A minibinder against a Leptospira PIN domain-containing protein

The starting design is an 81-residue helical minibinder that sits against a mostly helical face of its target, a PIN domain-containing protein from Leptospira. Every complex described here is a computed model, and every outcome is a prediction drawn from it rather than a measurement.

Target sequence: MKVYLSASFLVPLLQSDKKETIKNLLLTSIDSNTRFFTSVYSIHLVFTILGVVSAEKKKMILRNLEDLTDQIFPISMNEIRSELLLSEGLGLEQVSALNEGMDVFYHYGKDEFLNHPLLKIRNFLRETN

Starting binder: MKRERIEERKAEYAESAENARIFLRAYREAMGGEEGVDYDADELSDEEARELADELFDEFPDLDLSKKIEVILNGLIGFGN

This is the structural model for those sequences.
Amino acid sequence: MKVYLSASFLVPLLQSDKKETIKNLLLTSIDSNTRFFTSVYSIHLVFTILGVVSAEKKKMILRNLEDLTDQIFPISMNEIRSELLLSEGLGLEQVSALNEGMDVFYHYGKDEFLNHPLLKIRNFLRETN
Amino acid sequence: MKRERIEERKAEYAESAENARIFLRAYREAMGGEEGVDYDADELSDEEARELADELFDEFPDLDLSKKIEVILNGLIGFGN
Repeated sequence: MKVYLSASFLVPLLQSDKKETIKNLLLTSIDSNTRFFTSVYSIHLVFTILGVVSAEKKKMILRNLEDLTDQIFPISMNEIRSELLLSEGLGLEQVSALNEGMDVFYHYGKDEFLNHPLLKIRNFLRETN
Repeated sequence: MKRERIEERKAEYAESAENARIFLRAYREAMGGEEGVDYDADELSDEEARELADELFDEFPDLDLSKKIEVILNGLIGFGN
């Protein structure tokens, strides 16, 4: 199962008072076939949302994300063009996940993402309450 | 993990006792009191923390998947605070 780690999942994992619960939910759902992915766009969003974080902390966060994921996808004009052409209200993270053949998109938040037949949304907030 | 990244990471721990302690806490928390990981990162000297982190990081790639992912997640949490 190929899992996309969105910024809206990663930020609460790093900062939320529920971070340990989110961690444990992830750990109970993995098996030998689980693979994690993200994109340079999601990482940019994470660092933007975290705000003022030292270069050393950003470096070490990135190192751990590189260890966790099988690949961090680049974003090209193909993703931007796909976002425009789909016209389904999907965000760039979801488009990247679809283009790279992900099975599940991880999220944490009250906002609900638009569903797509080929990309399931797992909202960890619904699992923590 | 690529060998190139292993050596880079070990150099980072050799340069920063704070980074070493964050890894040591992440590793110990995942191992849950297993034999050989019965240390307190805060009680180690800076040199002891750097040396132990270097040693344990050599073993890290060989952990089973669940433990490896747990160490990584604990590290993300530790560096993100």

The binder's fourth helix lays Ile69, Ile72, Leu73 and Leu76 across a hydrophobic patch that includes target Leu14, Leu27, Ile30, Ile61 and Leu68. Alongside, its first helix brings charged side chains to target Arg63, Glu66 and Asp67. Each round alters the template, meaning the best design so far.

Round 1 puts glutamine in place of Glu29 and arginine in place of Leu65. The glutamate pairs with target Lys23 but lies near the like-charged Glu20, while the leucine touches target Ser32. The design ranks better and becomes the template. The glutamine hydrogen-bonds to target Glu20, the arginine to the backbone of target Asp31 and Thr34, and binder Glu15 gains a salt bridge to target Lys59. Relieved repulsion or the new bonds could be responsible.

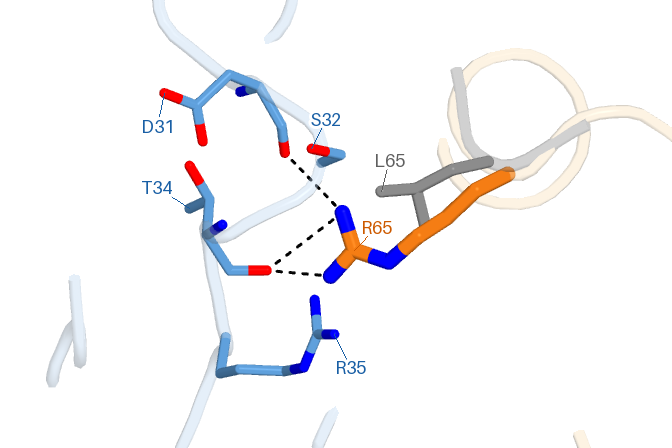
Arginine (orange) in place of Leu65 (gray), with target Asp31, Ser32, Thr34 and Arg35 in blue. Only one of the repeated predictions is pictured each time, with dashes for its possible hydrogen bonds; the text counts only contacts that most of the models share.

Round 2 tries tyrosine in place of Glu12, which pairs with target Arg63, and aspartate in place of Arg65, which bonds to the target backbone. This ranks far worse. The tyrosine lies against target Glu56, Lys59 and Met60, and the aspartate finds no lasting partner. Giving up the salt bridge and those backbone bonds together probably outweighs the new packing.

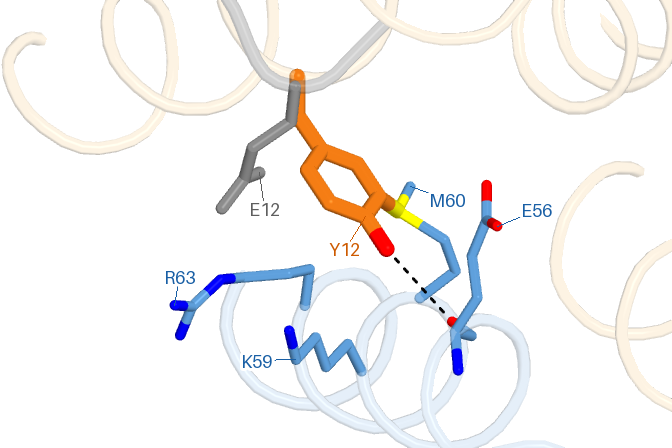
Tyrosine in place of Glu12, with target Glu56, Lys59, Met60 and Arg63.

Round 3 has leucine in place of Arg9, which bridges to target Glu66 and Asp67, and isoleucine in place of Gly80, which grazes target Leu14 and Ile61. By the model, it is far less likely to bind. The isoleucine fits against target Leu14, Leu50 and Ile61, but the leucine keeps only a contact with target Arg63. The lost salt bridges are a plausible cause, though bulk at position 80 may also cost something.

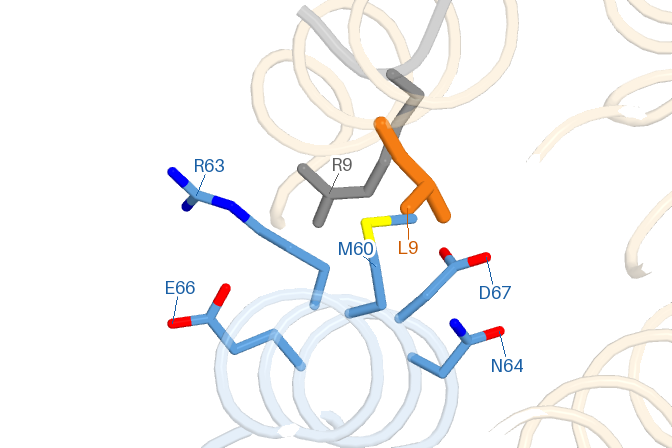
Leucine in place of Arg9, with target Arg63, Glu66 and Asp67.

Round 4 makes a single change, methionine in place of Tyr13, whose ring rests on target Met60. It ranks worse. Methionine holds no stable contact with the target, suggesting that a flexible chain cannot stand in for the broad, rigid ring.

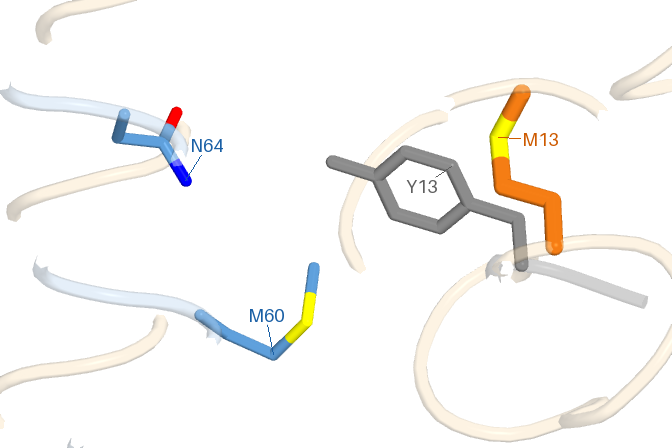
Methionine in place of Tyr13, with target Met60 and Asn64.

Round 5 uses aspartate in place of Glu12, the partner of target Arg63, and valine in place of Ile69, which touches target Ile30. The ranking is about the same, so the template stays. Aspartate pairs with target Arg63 and Lys59, and valine meets target Leu27 and Ile30. Both shorter side chains seem to preserve the chemistry that matters.

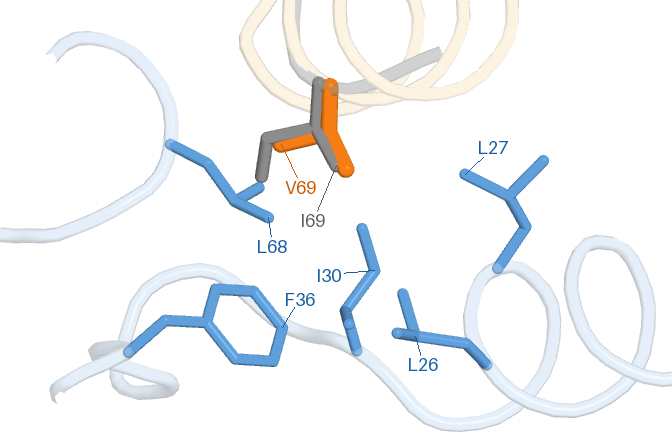
Valine in place of Ile69, with target Leu27, Ile30 and Phe36.

Round 6 brings methionine in place of Asn74, which hydrogen-bonds to target Lys23, and phenylalanine in place of Leu76, which nestles among target Leu14, Ile61, Asn64 and Leu65. The pair ranks far worse. Methionine touches the lysine without the hydrogen bond, and the ring extends to target Leu10 and Leu13. Wider contact need not mean a better fit: the ring may crowd the site, or the lost bond may matter.

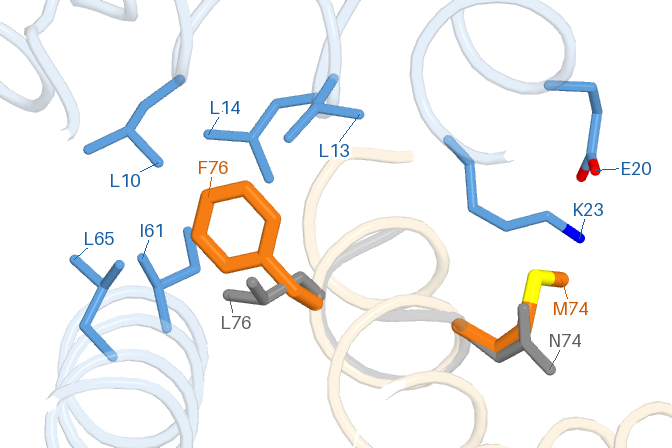
Phenylalanine in place of Leu76 and methionine in place of Asn74, with target Leu10, Leu14, Lys23 and Ile61.

Round 7 sets phenylalanine in place of Tyr13, beside target Met60, and lysine in place of Ile77, which lies along target Lys19 and Lys23. Binding is far less likely, by the model. The phenylalanine loses hold of the target, and the new lysine keeps only target Lys19. Both the lost ring contact and a positive charge among lysines are plausible penalties.

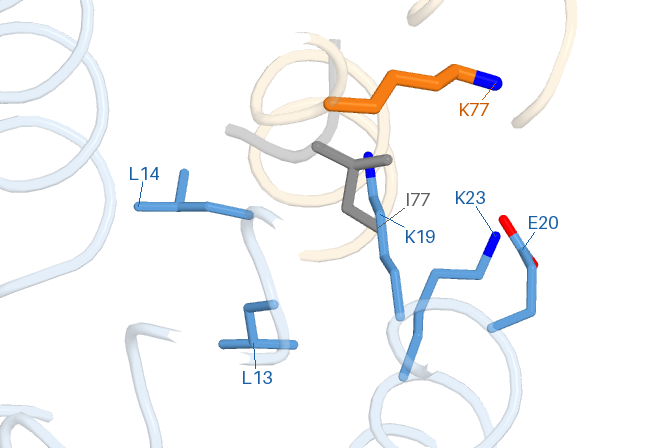
Lysine in place of Ile77, with target Lys19, Glu20 and Lys23.

Round 8 takes glutamine in place of Glu15, the partner of target Lys59, and proline in place of Leu76, in the hydrophobic patch. It ranks far worse, and the binder can no longer be placed reliably on the target. Proline lacks the amide hydrogen a helix needs, so it probably disrupts the main contact helix.

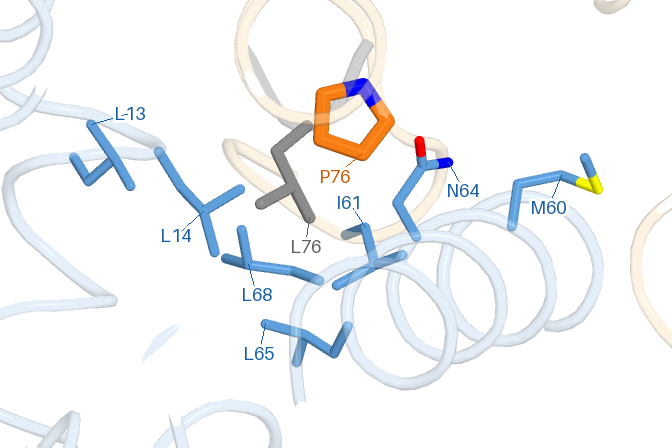
Proline in place of Leu76, laid onto the template's pose, with target Leu14, Ile61, Asn64 and Leu65.

Round 9 combines proline in place of Arg5, which only brushes target Glu66 and Asp67, with histidine in place of Tyr13, the ring on target Met60. The result ranks far worse. Neither new residue stays in touch with the target, and binder Arg9 loses its bridge to target Glu66. A disturbed first helix may compound the loss of the tyrosine.

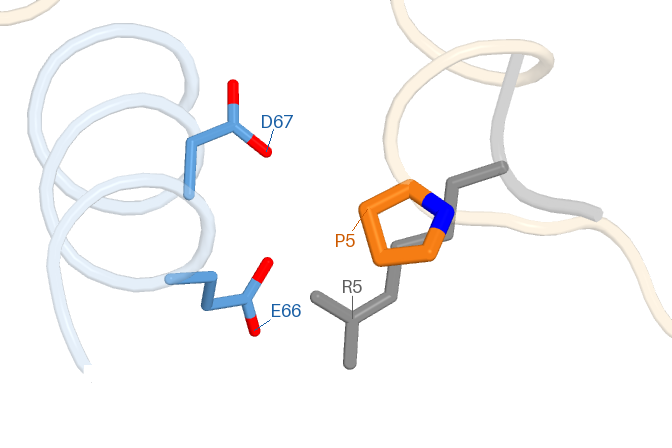
Proline in place of Arg5, with target Glu66 and Asp67.

Round 10 puts histidine in place of Arg9, the partner of target Glu66 and Asp67, and glutamine in place of Glu70, which leans on target Leu27. The model makes this less likely to bind. Glutamine keeps that contact, but histidine offers just a hydrogen bond to target Asp67. Shorter and mostly neutral, it probably suits this acidic spot less well than arginine.

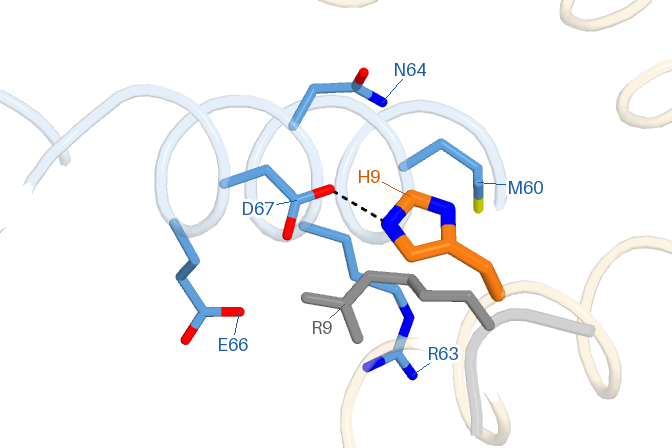
Histidine in place of Arg9, with target Arg63, Glu66 and Asp67.

Round 11 tries proline in place of Arg65, which bonds to the target backbone, and tyrosine in place of Ile72, which contacts target Asn64, Asp67 and Leu68. It ranks about level with the template and is not kept. Proline has no lasting contact, while tyrosine retains target Asp67 and Leu68. Either the arginine's bonds are dispensable or the new residues make up for them.

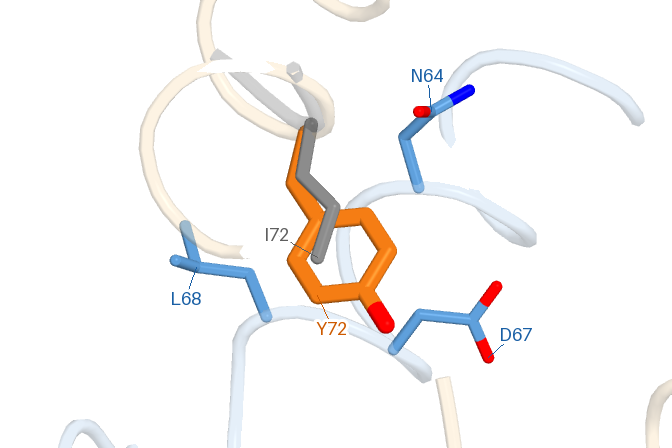
Tyrosine in place of Ile72, with target Asn64, Asp67 and Leu68.

Round 12 has histidine in place of Met1, which touches target Asp67, and asparagine in place of Phe79, which lies on target Met60. This ranks far worse. The histidine comes away from the target, and the asparagine merely skims it. Losing the ring's hydrophobic cover is a likely cost, although binder Arg9 also lets go of target Glu66.

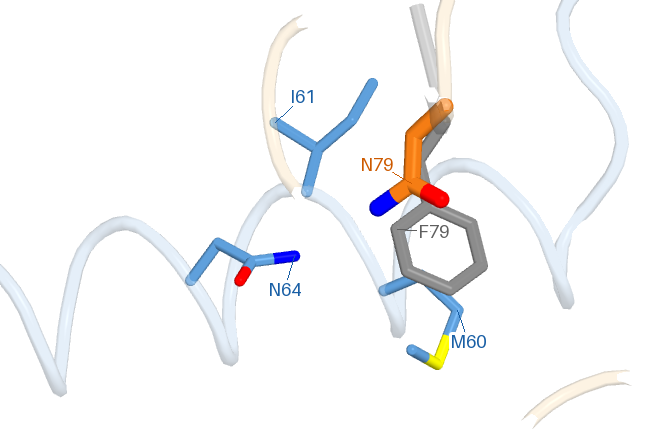
Asparagine in place of Phe79, with target Met60, Ile61 and Asn64.

Round 13 pairs proline in place of Arg5, at the fringe of target Glu66 and Asp67, with phenylalanine in place of Ile69, next to target Ile30. The design ranks worse. The ring adds contacts with target Phe36 and Leu68, but binder Met1, Glu8 and Glu15 each lose an interaction. Proline may be unsettling the first helix, though the ring could share the blame.

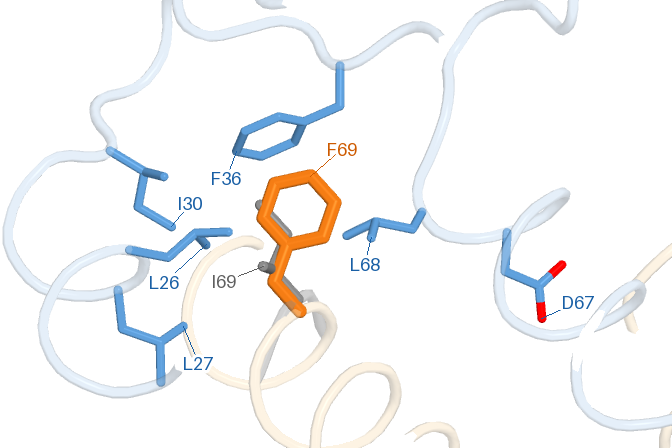
Phenylalanine in place of Ile69, with target Ile30, Phe36 and Leu68.

Round 14 uses leucine in place of Tyr13, on target Met60, and tyrosine in place of Ile77, against target Lys19 and Lys23. By the model, the variant is less likely to bind. The binder shifts, leaving the leucine without a steady partner and the new tyrosine over at target Met60 and Asn64. The original seating apparently accommodates this pair poorly.

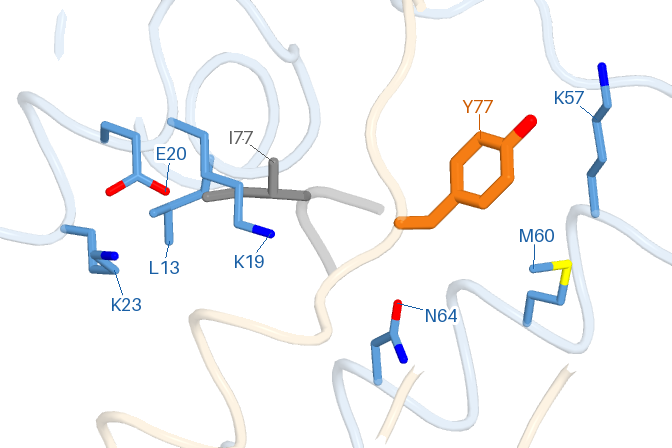
Tyrosine in place of Ile77, with target Lys19, Lys23, Met60 and Asn64.

Round 15 makes a single change, alanine in place of Gly80, which scarcely reaches target Leu14 and Ile61. It ranks better and becomes the template. The methyl group settles against target Leu14, as does binder Ile77, and binder Glu18 pairs with target Lys57, though binder Asn81 gives up hydrogen bonds. Alanine probably fills a small gap while steadying the end of the helix.

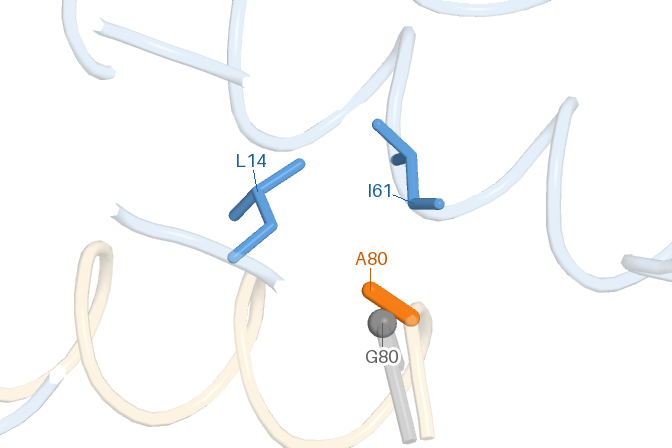
Alanine in place of Gly80, with target Leu14 and Ile61.

Round 16 brings alanine in place of Glu15, now only glancing off target Lys59, and leucine in place of Gly75, which has no regular target contact. The model finds this more likely to bind, and both changes carry forward. The alanine stays clear of the target, while the leucine meets target Asn64. Binder Tyr13 now hydrogen-bonds to that same asparagine, and binder Arg5 pairs with target Asp67. Added packing and a stronger helical tendency may both contribute.

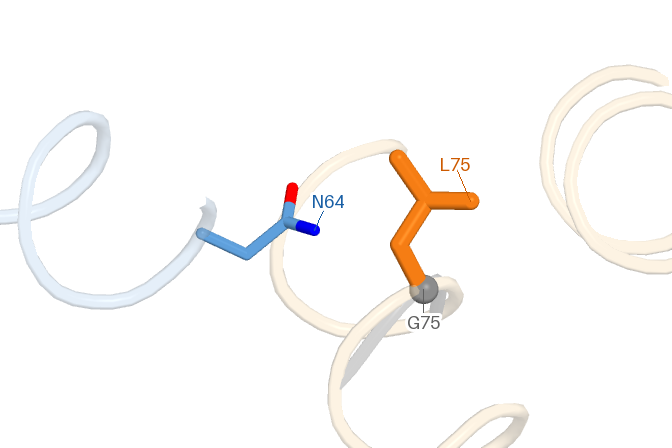
Leucine in place of Gly75, with target Asn64.

Round 17 sets lysine in place of Arg28, in the second helix, and proline in place of Glu35, in a loop; neither old residue engages the target. The ranking is essentially unchanged, and the template stays. The new residues also sit off the interface, which probably explains the indifference.

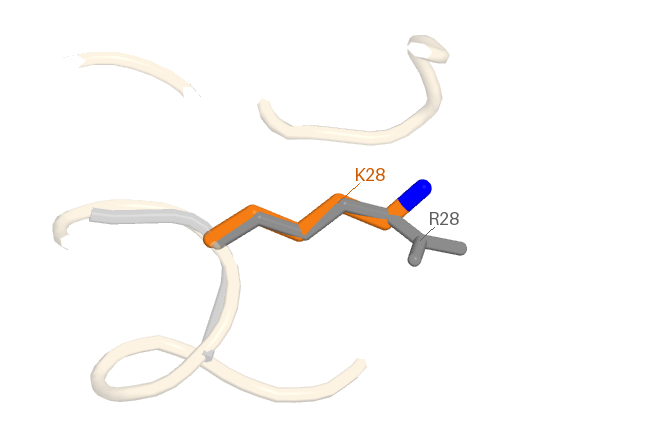
Lysine in place of Arg28, with no target residue near enough to draw.

Round 18 tries tryptophan in place of Leu76, in the hydrophobic patch, and isoleucine in place of Phe79, which now covers target Lys57, Met60 and Ile61. It ranks far worse. Tryptophan reaches target Leu10 and Leu13 and adds hydrogen bonds, and isoleucine also touches more of the surface. However, binder Glu12 and Tyr13 leave target Met60, and binder Arg5 loses its salt bridge. The bulky indole may be accommodated at the first helix's expense, though its effect is not isolated.

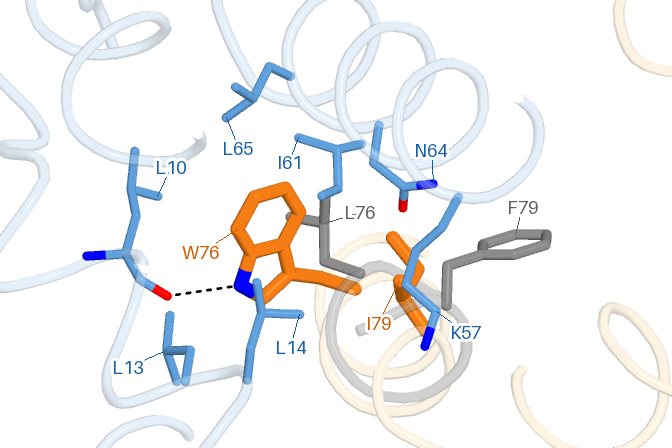
Tryptophan in place of Leu76 and isoleucine in place of Phe79, with target Leu10, Leu14, Lys57 and Ile61.

Round 19 has lysine in place of Arg28 and isoleucine in place of Phe60, in the third helix, both without a settled target contact. It is about as likely to bind as the template, by the model, and is not kept. Neither replacement engages the target, so little effect is to be expected.

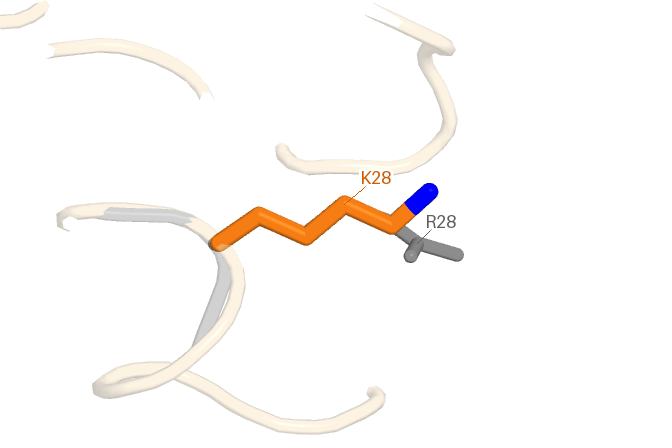
Lysine in place of Arg28, with the target too distant to be drawn.

The best design overall comes from round 16 and ranks far better than the start. It carries Ala15, Gln29, Arg65, Leu75 and Ala80, and its interface is predicted with confidence.

Final binder: MKRERIEERKAEYAASAENARIFLRAYRQAMGGEEGVDYDADELSDEEARELADELFDEFPDLDRSKKIEVILNLLIGFAN

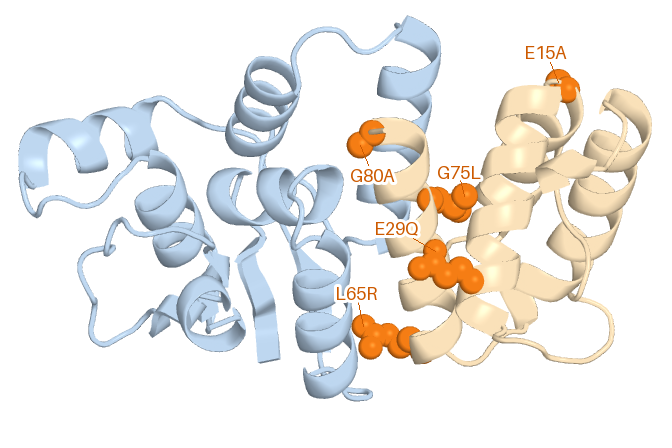
The final complex, with the target pale blue, the binder pale orange and the side chains that differ from the start as orange spheres.

For this target, the predictions favor an intact fourth helix presenting binder Ile69, Ile72, Leu73, Leu76, Ile77 and Phe79 as a hydrophobic face. Alanine is preferred to glycine at position 80, and leucine at 75 does well in company with alanine at 15. On the first helix, they favor arginine at 9 for target Glu66 and Asp67, an acid at 12 for target Arg63, and tyrosine at 13 for target Met60 and Asn64. Binder Gln29 and Arg65 help as a pair, while positions 69 and 72 appear to allow some variation.

Judging mostly from paired changes, the predictions argue against proline in the first helix or at position 76, a large aromatic at 76, lysine at 77, a small polar residue at 79, and giving up binder Arg9 or Tyr13. They favor modest additions that leave both contact helices seated over bulk that simply touches more of the target.